Nanobody variants against a Granulicatella PRD domain-containing protein

The target is a PRD domain-containing protein from Granulicatella: MLEEKLDVLVVADVIDEDTKKYILKASDFFRNEMKINDDTKVEVFLIHLAMAESRRRKNEVLDAKMEEIIRNEVNNHHNFAECKEFWSRLSNYIGEEVYSENELEFIYLHLLNLLEGDKDVS

The starting nanobody, numbered sequentially rather than by an antibody scheme: QLQLVESGGGLVQAGGSLRLSCTASGSVYNNGWFRQGPGKEREFVAYIRGSDSSPYYADSVKGRFTISRDNAKNTLYLQMNSLKSEDTAVYYCAAVILAPGGVEVVWGKGTRVTVSS

Modelled complex:
């Protein structure tokens, strides 16, 4: 399902083929290193990462700014350290690209939501 | 939440025509059509890009299919002429929706087109 969504973004000229390849490599990390398949929250994160990488390749600036209330919740979240460690592992796997601080804030938000998606359902 | 509903599929004889519709429950940034034939991967058919609103077609359908959009009805159309057995597939509408810092991709449930020889 992820690749089909990425194909839409390529034909729509929202991302390029190189960005698609980068995201498919990130998807392999979740499948191979974390043993996660067909996770909707993983797809949401990866689509966001595709947009961040597309902006990086085009030297475009992310116009959206995180609301201060949300930023404070992210920065004070008990899983924030785990979130940053997860990003470090993922980044090492796919090639350590440098993102702006604003981009990283949204990347962390999406990763934090993904990690909380494994919430206790018992 | 955005929903896409396809219609207009059916059984048609080779050389015939069909018109598919995709109605969105709200505004979309851009949208288009994909299809999945028996035992095949889903493939691109036609798309209207947001950057210049120009239509873009897969080589296999150029000159036979025409994509168009009625913004007042939130409806995307695919006019399919000179249909071939190879066009037999489930046809899916896809849309991109803008979101803060990103996009969402939404699919319809599909409409079946069967082209008999």
């Amino acid at each position: 399902m992820l690749e089909e969504k990425l194909d839409v973004l390529v034909v729509a000229d929202v991302i390029d083929e190189d960005t698609k390849k980068y995201i498919l490599k990130a998807s392999d990390f979740f499948r191979n290193e974390m043993k996660i398949n067909d996770d909707t929250k993983v797809e949401v994160f990866l689509i966001h990462l595709a947009m961040a990488e597309s902006r990086r390749r085009k030297n475009e600036v992310l116009d959206a700014k995180m609301e201060e209330i949300i930023r404070n919740e992210v920065n004070n979240h008990h899983n924030f350290a785990e979130c940053k460690e997860f990003w470090s592992r993922l980044s090492n796997y796919i090639g350590e690209e440098v993102y702006s601080e604003n981009e990283l804030e949204f990347i962390y938000l999406h990763l934090l939501n993904l990690l909380e998606g494994d919430k206790d359902v018992s | 939440q955005l929903q896409l509903v396809e219609s207009g599929g059916g059984l048609v004889q080779a050389g015939g025509s069909l018109r598919l519709s995709c109605t969105a429950s709200g505004s979309v940034y851009n949208n288009g059509w994909f299809r999945q034939g028996p035992g095949k991967e889903r493939e691109f058919v036609a798309y209207i890009r947001g950057s210049d609103s120009s239509p873009y077609y897969a080589d296999s359908v150029k000159g036979r299919f025409t994509i168009s959009r009625d913004n007042a009805k939130n409806t995307l159309y695919l006019q399919m002429n000179s249909l071939k057995s190879e066009d037999t597939a489930v046809y899916y509408c896809a849309a991109v929706i803008l979101a803060p810092g990103g996009v969402e991709v939404v699919w319809g449930k599909g409409t079946r087109v069967t082209v008999s020889s």

All structures and binding outcomes here are computed predictions, not measurements.

1. The first design changes the binder's N to F at position 30, which grazes target A12 and V14, and S to Y at position 51, which has no steady contact. Set against the starting baseline, its predicted binding is inferior. It has no reliable pose to explain why, and both mutations are dropped.

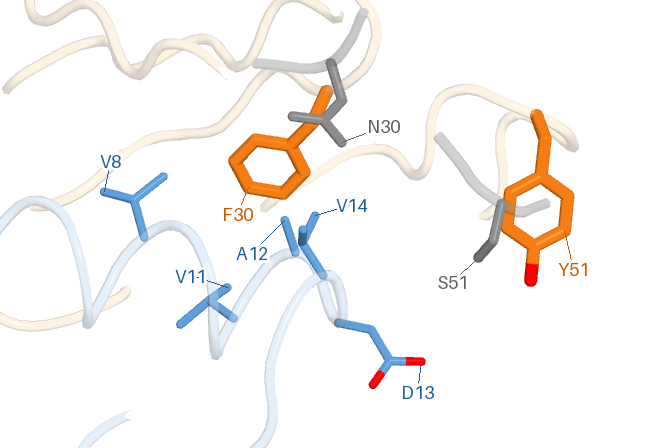
N to F at position 30 and S to Y at position 51, with old side chains gray, new ones orange, and target V8 and V11 to V14 blue. Each close-up shows one of several predicted models, with close polar atoms joined by dashes; the description keeps to bonds found in a majority of the models.

2. Next come R to V at position 49 and V to Q at position 105. The arginine hydrogen-bonds to the target's V11 backbone and touches A12 and D13, while the valine rests on target K5, V8 and L9. The pair is expected to weaken binding and is dropped. No clear pose emerges; a lost hydrogen bond or an amide against hydrophobic residues could be responsible.

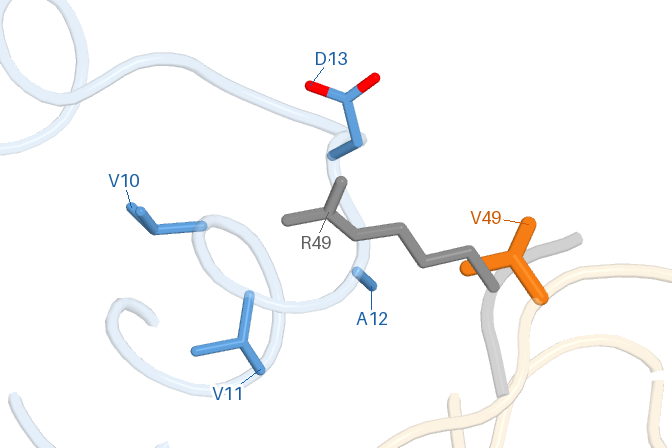
R to V at position 49, overlaid on the baseline pose beside target V10 to D13.

3. V to W at position 103 replaces a CDR3 residue lying against target L9 and M51. This variant is predicted to bind less tightly, so valine stays. Its placement is uncertain, but the indole may be too large for this spot between helices.

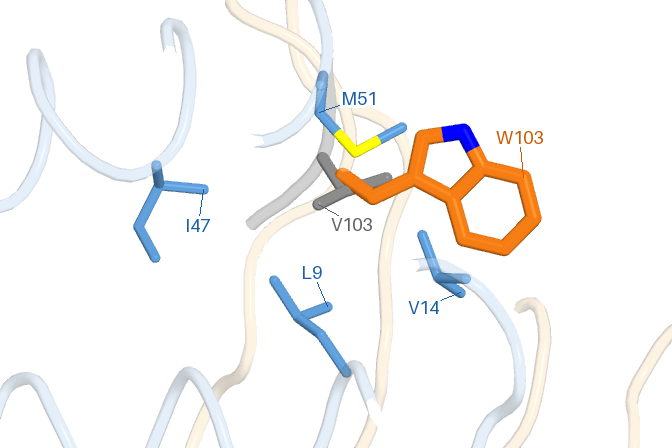
V to W at position 103, overlaid on the baseline pose beside target L9, V14, I47 and M51.

4. G to P at position 101 alters a residue whose backbone hydrogen-bonds to target H48 and R55. This binder is modelled to stick far better and becomes the baseline. Proline keeps the R55 bond and nestles against target H48, L62 and F106. Binder L98 gains target V14, while binder Y47 loses target V8. The ring probably fills space that glycine leaves empty and stiffens the loop.

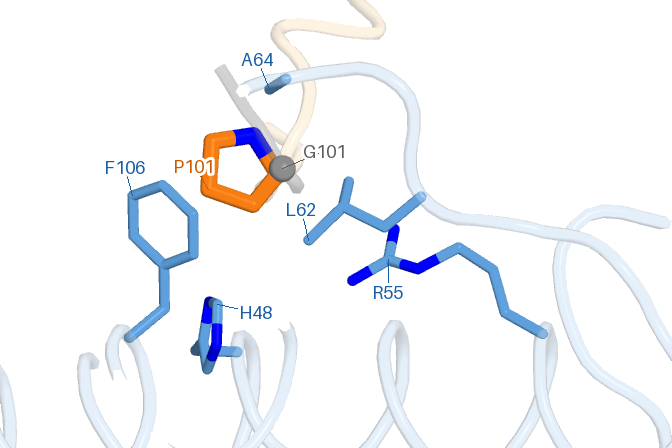
G to P at position 101, with target H48, R55, L62 and F106.

5. P to L at position 101 and V to L at position 103 replace that ring and the valine on target L9 and M51. Against the baseline, computed binding is far inferior, and neither is kept. No dependable pose results; the leucines may crowd the site, or the loop may need proline's rigidity.

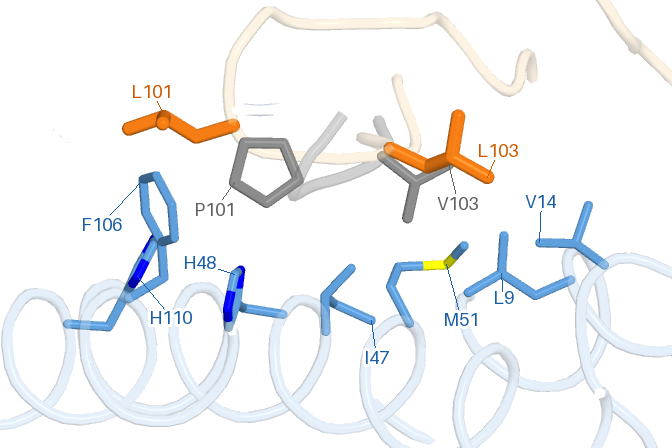
P to L at position 101 and V to L at position 103, with target L9, H48, M51 and F106.

6. N to S at position 30, beside target A12 and V14, accompanies P to A at position 101, on target H48, L62 and F106. The pair is expected to weaken binding, and the baseline stands. Serine grazes only A12. Alanine retains target F106 and the R55 bond but loses H48 and L62, and binder L98 leaves target V14. Reduced packing is the likely cost.

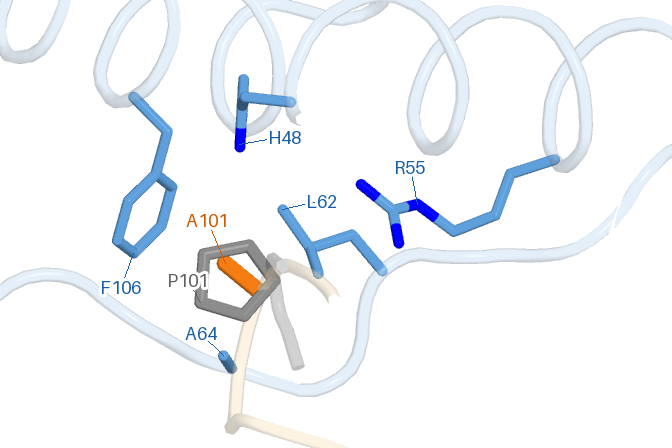
P to A at position 101, with target H48, R55, L62 and F106.

7. P to L at position 100 changes a residue just brushing target A64, and P to G at position 101 removes the ring from target H48, L62 and F106. This design is predicted to bind far less tightly and is set aside. It finds no convincing pose, perhaps because losing both prolines loosens the loop.

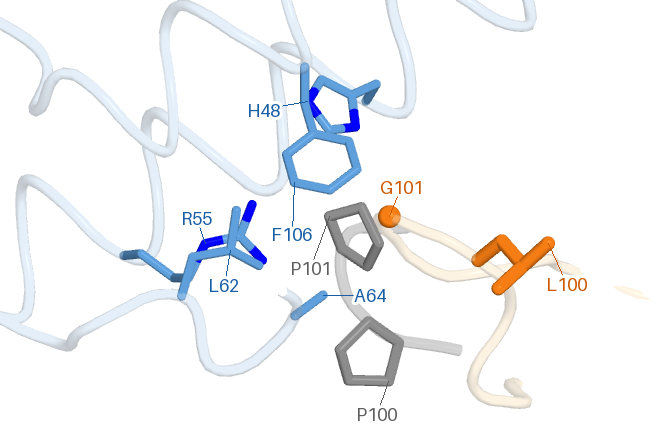
P to L at position 100 and P to G at position 101, with target H48, R55, L62, A64 and F106.

8. Y to A at position 47 removes a ring from target V11 and A12, while V to Y at position 105 adds one over target K5, V8 and L9. The modelled binder sticks far worse, so neither is kept. The new tyrosine holds valine's contacts and hydrogen-bonds to the K5 backbone, and binder S51 bonds to target D13. However, alanine reaches only V11, and binder R49 loses its hold on target V11 to D13, which plausibly outweighs the gains.

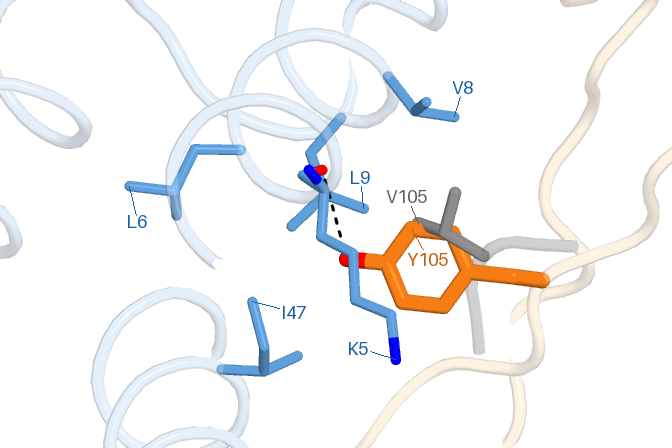
V to Y at position 105, with target K5, V8, L9 and I47.

9. V to I at position 96, on target L9, comes with P to V at position 101, on target H48, L62 and F106. Predicted binding is far inferior to that of the baseline, which stands. Without a trustworthy pose the cause is unclear, though valine cannot constrain the backbone as proline does.

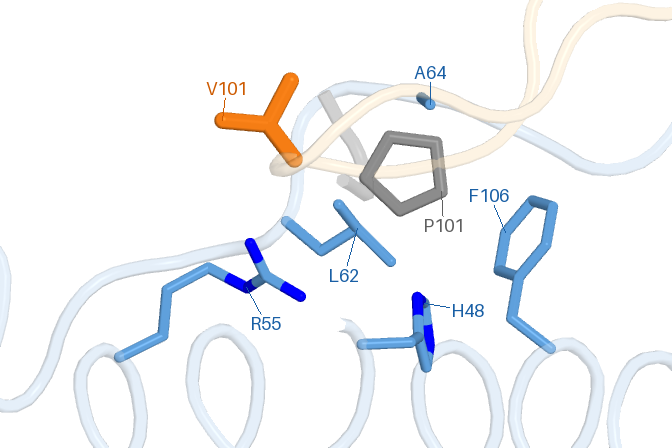
P to V at position 101, with target H48, R55, L62 and F106.

10. S to G at position 53 alters a residue with no stable contact, and V to A at position 103 trims the one on target L9 and M51. Together they are expected to improve binding, and both enter the baseline. Alanine touches only M51, and glycine makes no steady contact. A smaller side chain may let CDR3 settle more comfortably, but the contacts do not explain the gain.

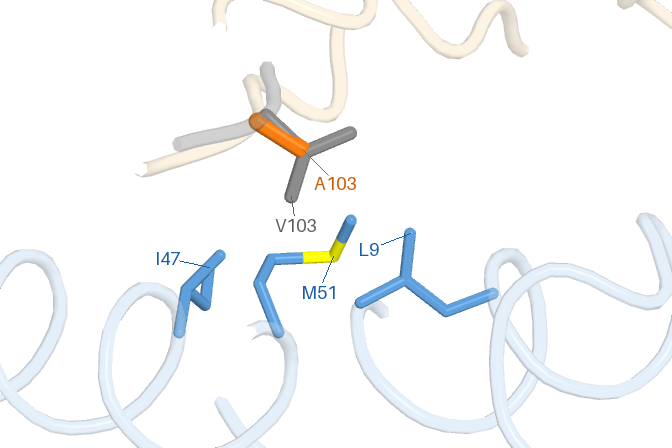
V to A at position 103, with target L9, I47 and M51.

11. P to I at position 100, skimming target L62 and A64, is paired with V to I at position 105, on target K5, V8 and L9. The variant is predicted to bind less tightly and is dropped. Those contacts persist, with a light touch on target R55 added, and binder V96 gains target A12. Yet binder F34, R42 and A94 lose packing against target V11, E4 and V8 respectively, suggesting that extra bulk shifts the helix against the framework.

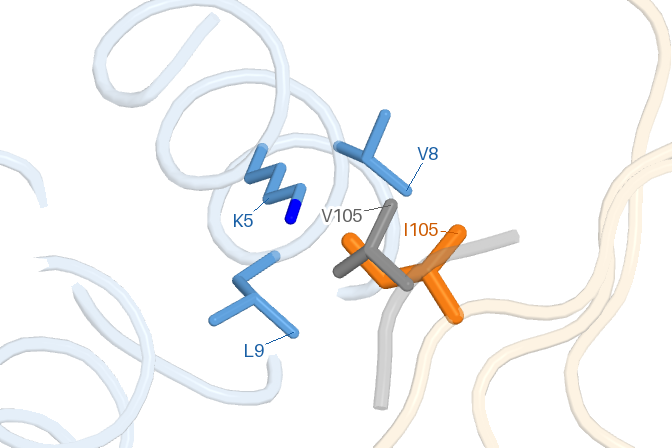
V to I at position 105, with target K5, V8 and L9.

12. N to S at position 30 and G to S at position 102 replace residues in light contact, the first with target A12 and V14, the second with target H48 and M51. This binder is modelled to stick better, and both mutations carry forward. Binder S102 now rests against H48, while S30 only grazes A12. The firmer histidine contact may help, though neither mutation is tested alone.

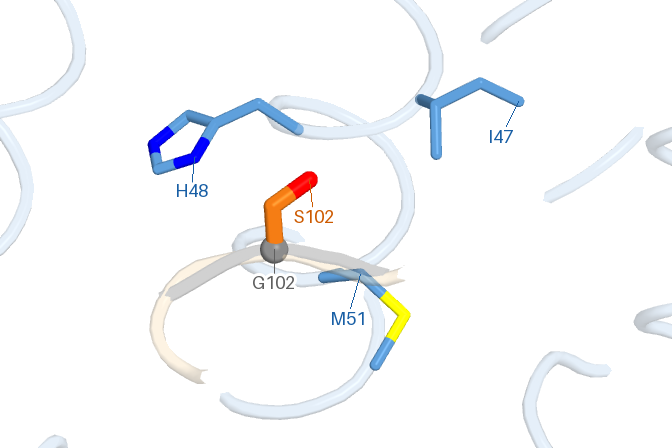
G to S at position 102, with target I47, H48 and M51.

13. Y to P at position 47, on target V8, V11 and A12, joins P to A at position 101, on target H48, L62 and F106. Against the baseline, computed binding is far inferior, and both are discarded. Proline touches only V11, and alanine makes just backbone hydrogen bonds to target H48 and R55. Binder R49 disengages as binder G50, S51 and Y56 form new hydrogen bonds, which apparently cannot replace what is lost.

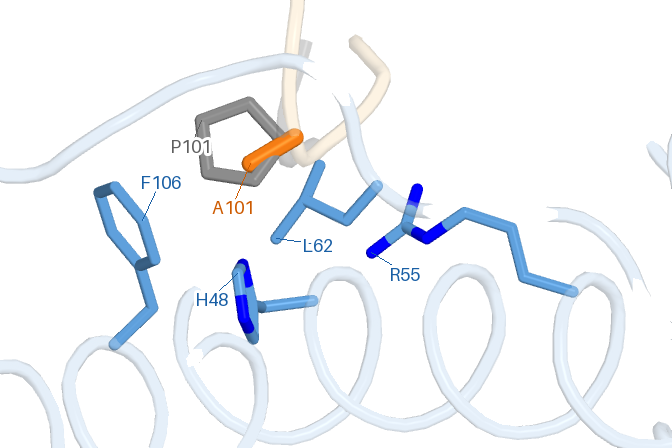
P to A at position 101, with target H48, R55, L62 and F106.

14. L to I at position 98, brushing target V14 and M51, comes with V to W at position 105, on target K5, V8 and L9. They are expected to weaken binding greatly and are not kept. The pose is unresolved, but tryptophan may well be too bulky against the helix.

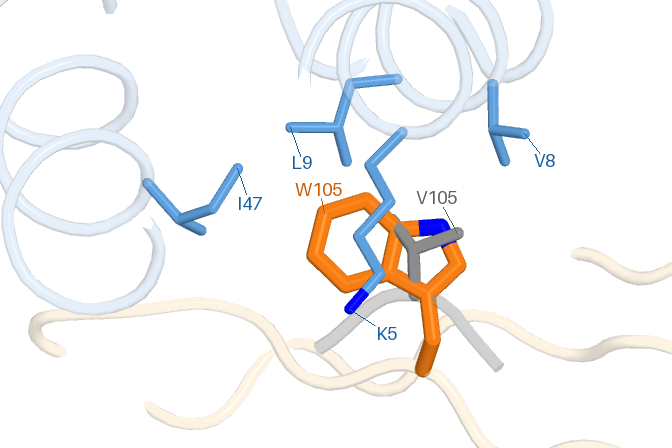
V to W at position 105, with target K5, V8, L9 and I47.

15. A to W at position 103 replaces the methyl group on target M51. The variant is predicted to bind far less tightly, so alanine stays. Tryptophan here again yields no credible pose, supporting the idea that space is limited.

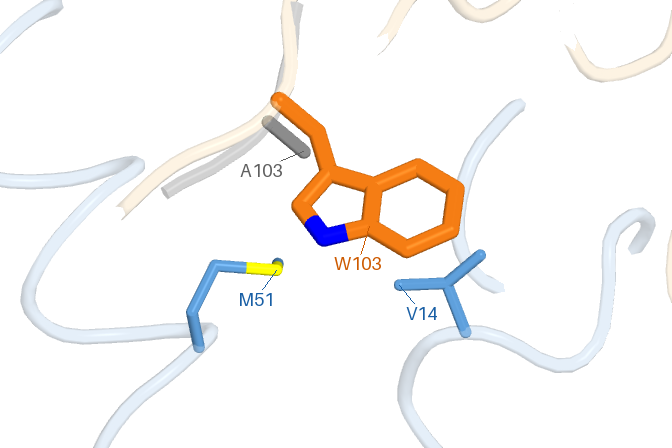
A to W at position 103, with target V14 and M51.

16. R to V at position 49 shortens the residue spanning target V11 to D13, and L to V at position 98 shortens one grazing target V14 and M51. The modelled binder sticks far worse, leaving the baseline unchanged. Binder V49 touches only A12, and V98 just skims M51. Losing arginine's reach and its hydrogen bond to the V11 backbone is the likelier cause.

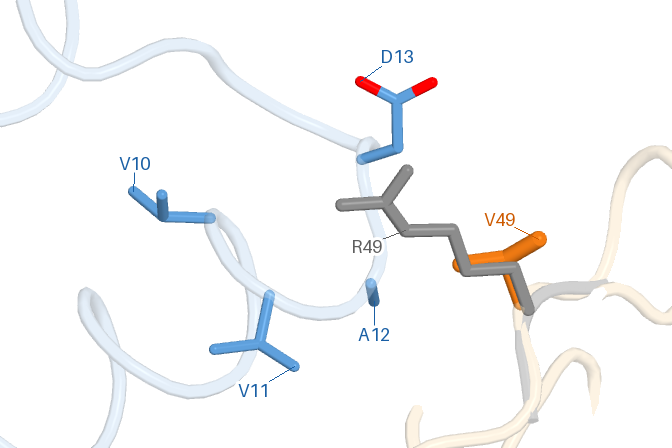
R to V at position 49, with target V10 to D13.

17. Y to R at position 47, on target V8, V11 and A12, accompanies S to G at position 102, on target H48. Predicted binding is inferior to that of the baseline, which stands. The new arginine touches only V11, taking over its backbone hydrogen bond from binder R49, which also leaves A12. Glycine merely brushes target H48 and M51. Binder R42 and R49 gain salt bridges to target E4 and D13, but these seem not to repay the lost packing.

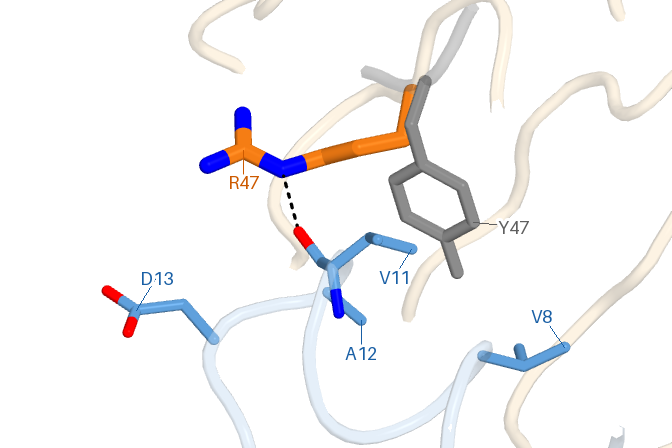
Y to R at position 47, with target V8, V11, A12 and D13.

18. A to D at position 94, on target V8, is combined with S to A at position 102, on target H48. The pair is expected to weaken binding and is dropped. Both residues keep their partners, but binder W107 shifts from target V8 to K5. A carboxylate against valine is probably unfavorable, and the missing serine hydroxyl may also matter.

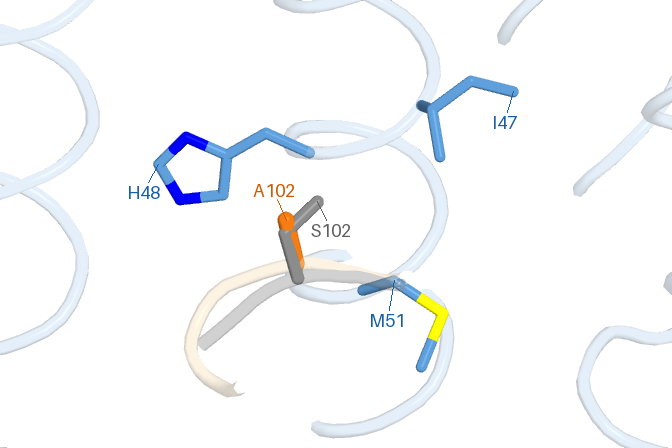
S to A at position 102, with target I47, H48 and M51.

The best overall is design 12, which has a confidently modelled interface and is predicted to bind far better than the start. It carries S30, G53, P101, S102 and A103: QLQLVESGGGLVQAGGSLRLSCTASGSVYSNGWFRQGPGKEREFVAYIRGSDGSPYYADSVKGRFTISRDNAKNTLYLQMNSLKSEDTAVYYCAAVILAPPSAEVVWGKGTRVTVSS

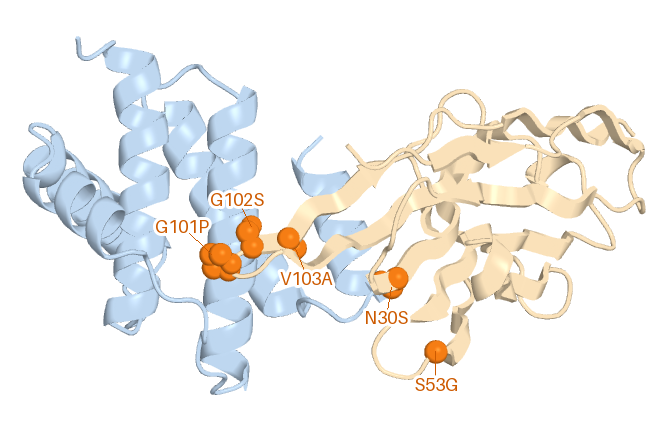
The final complex, with the target pale blue, the binder pale orange and side chains that differ from the start as orange spheres.

The predictions favor a close-fitting, mostly hydrophobic face against the target's N-terminal helix. Binder F34, F44, Y47, A94, V96, V105 and W107 cover target V8, L9, V11 and A12, flanked by binder R42 on target E4 and binder R49 bonded to the target's V11 backbone. Designs that replace binder Y47 or R49, enlarge V105 or put a charge at 94 all fare worse, though each carries a second mutation.

In the binder's CDR3, the clearest predicted preference is proline at 101, with its ring against target H48, L62 and F106 and its backbone bonded to R55. Small neighbors appear to suit it, with serine at 102 on target H48 and alanine at 103 on target M51. The predictions argue against tryptophan at 103, and against trading snug packing for additional hydrogen bonds or salt bridges.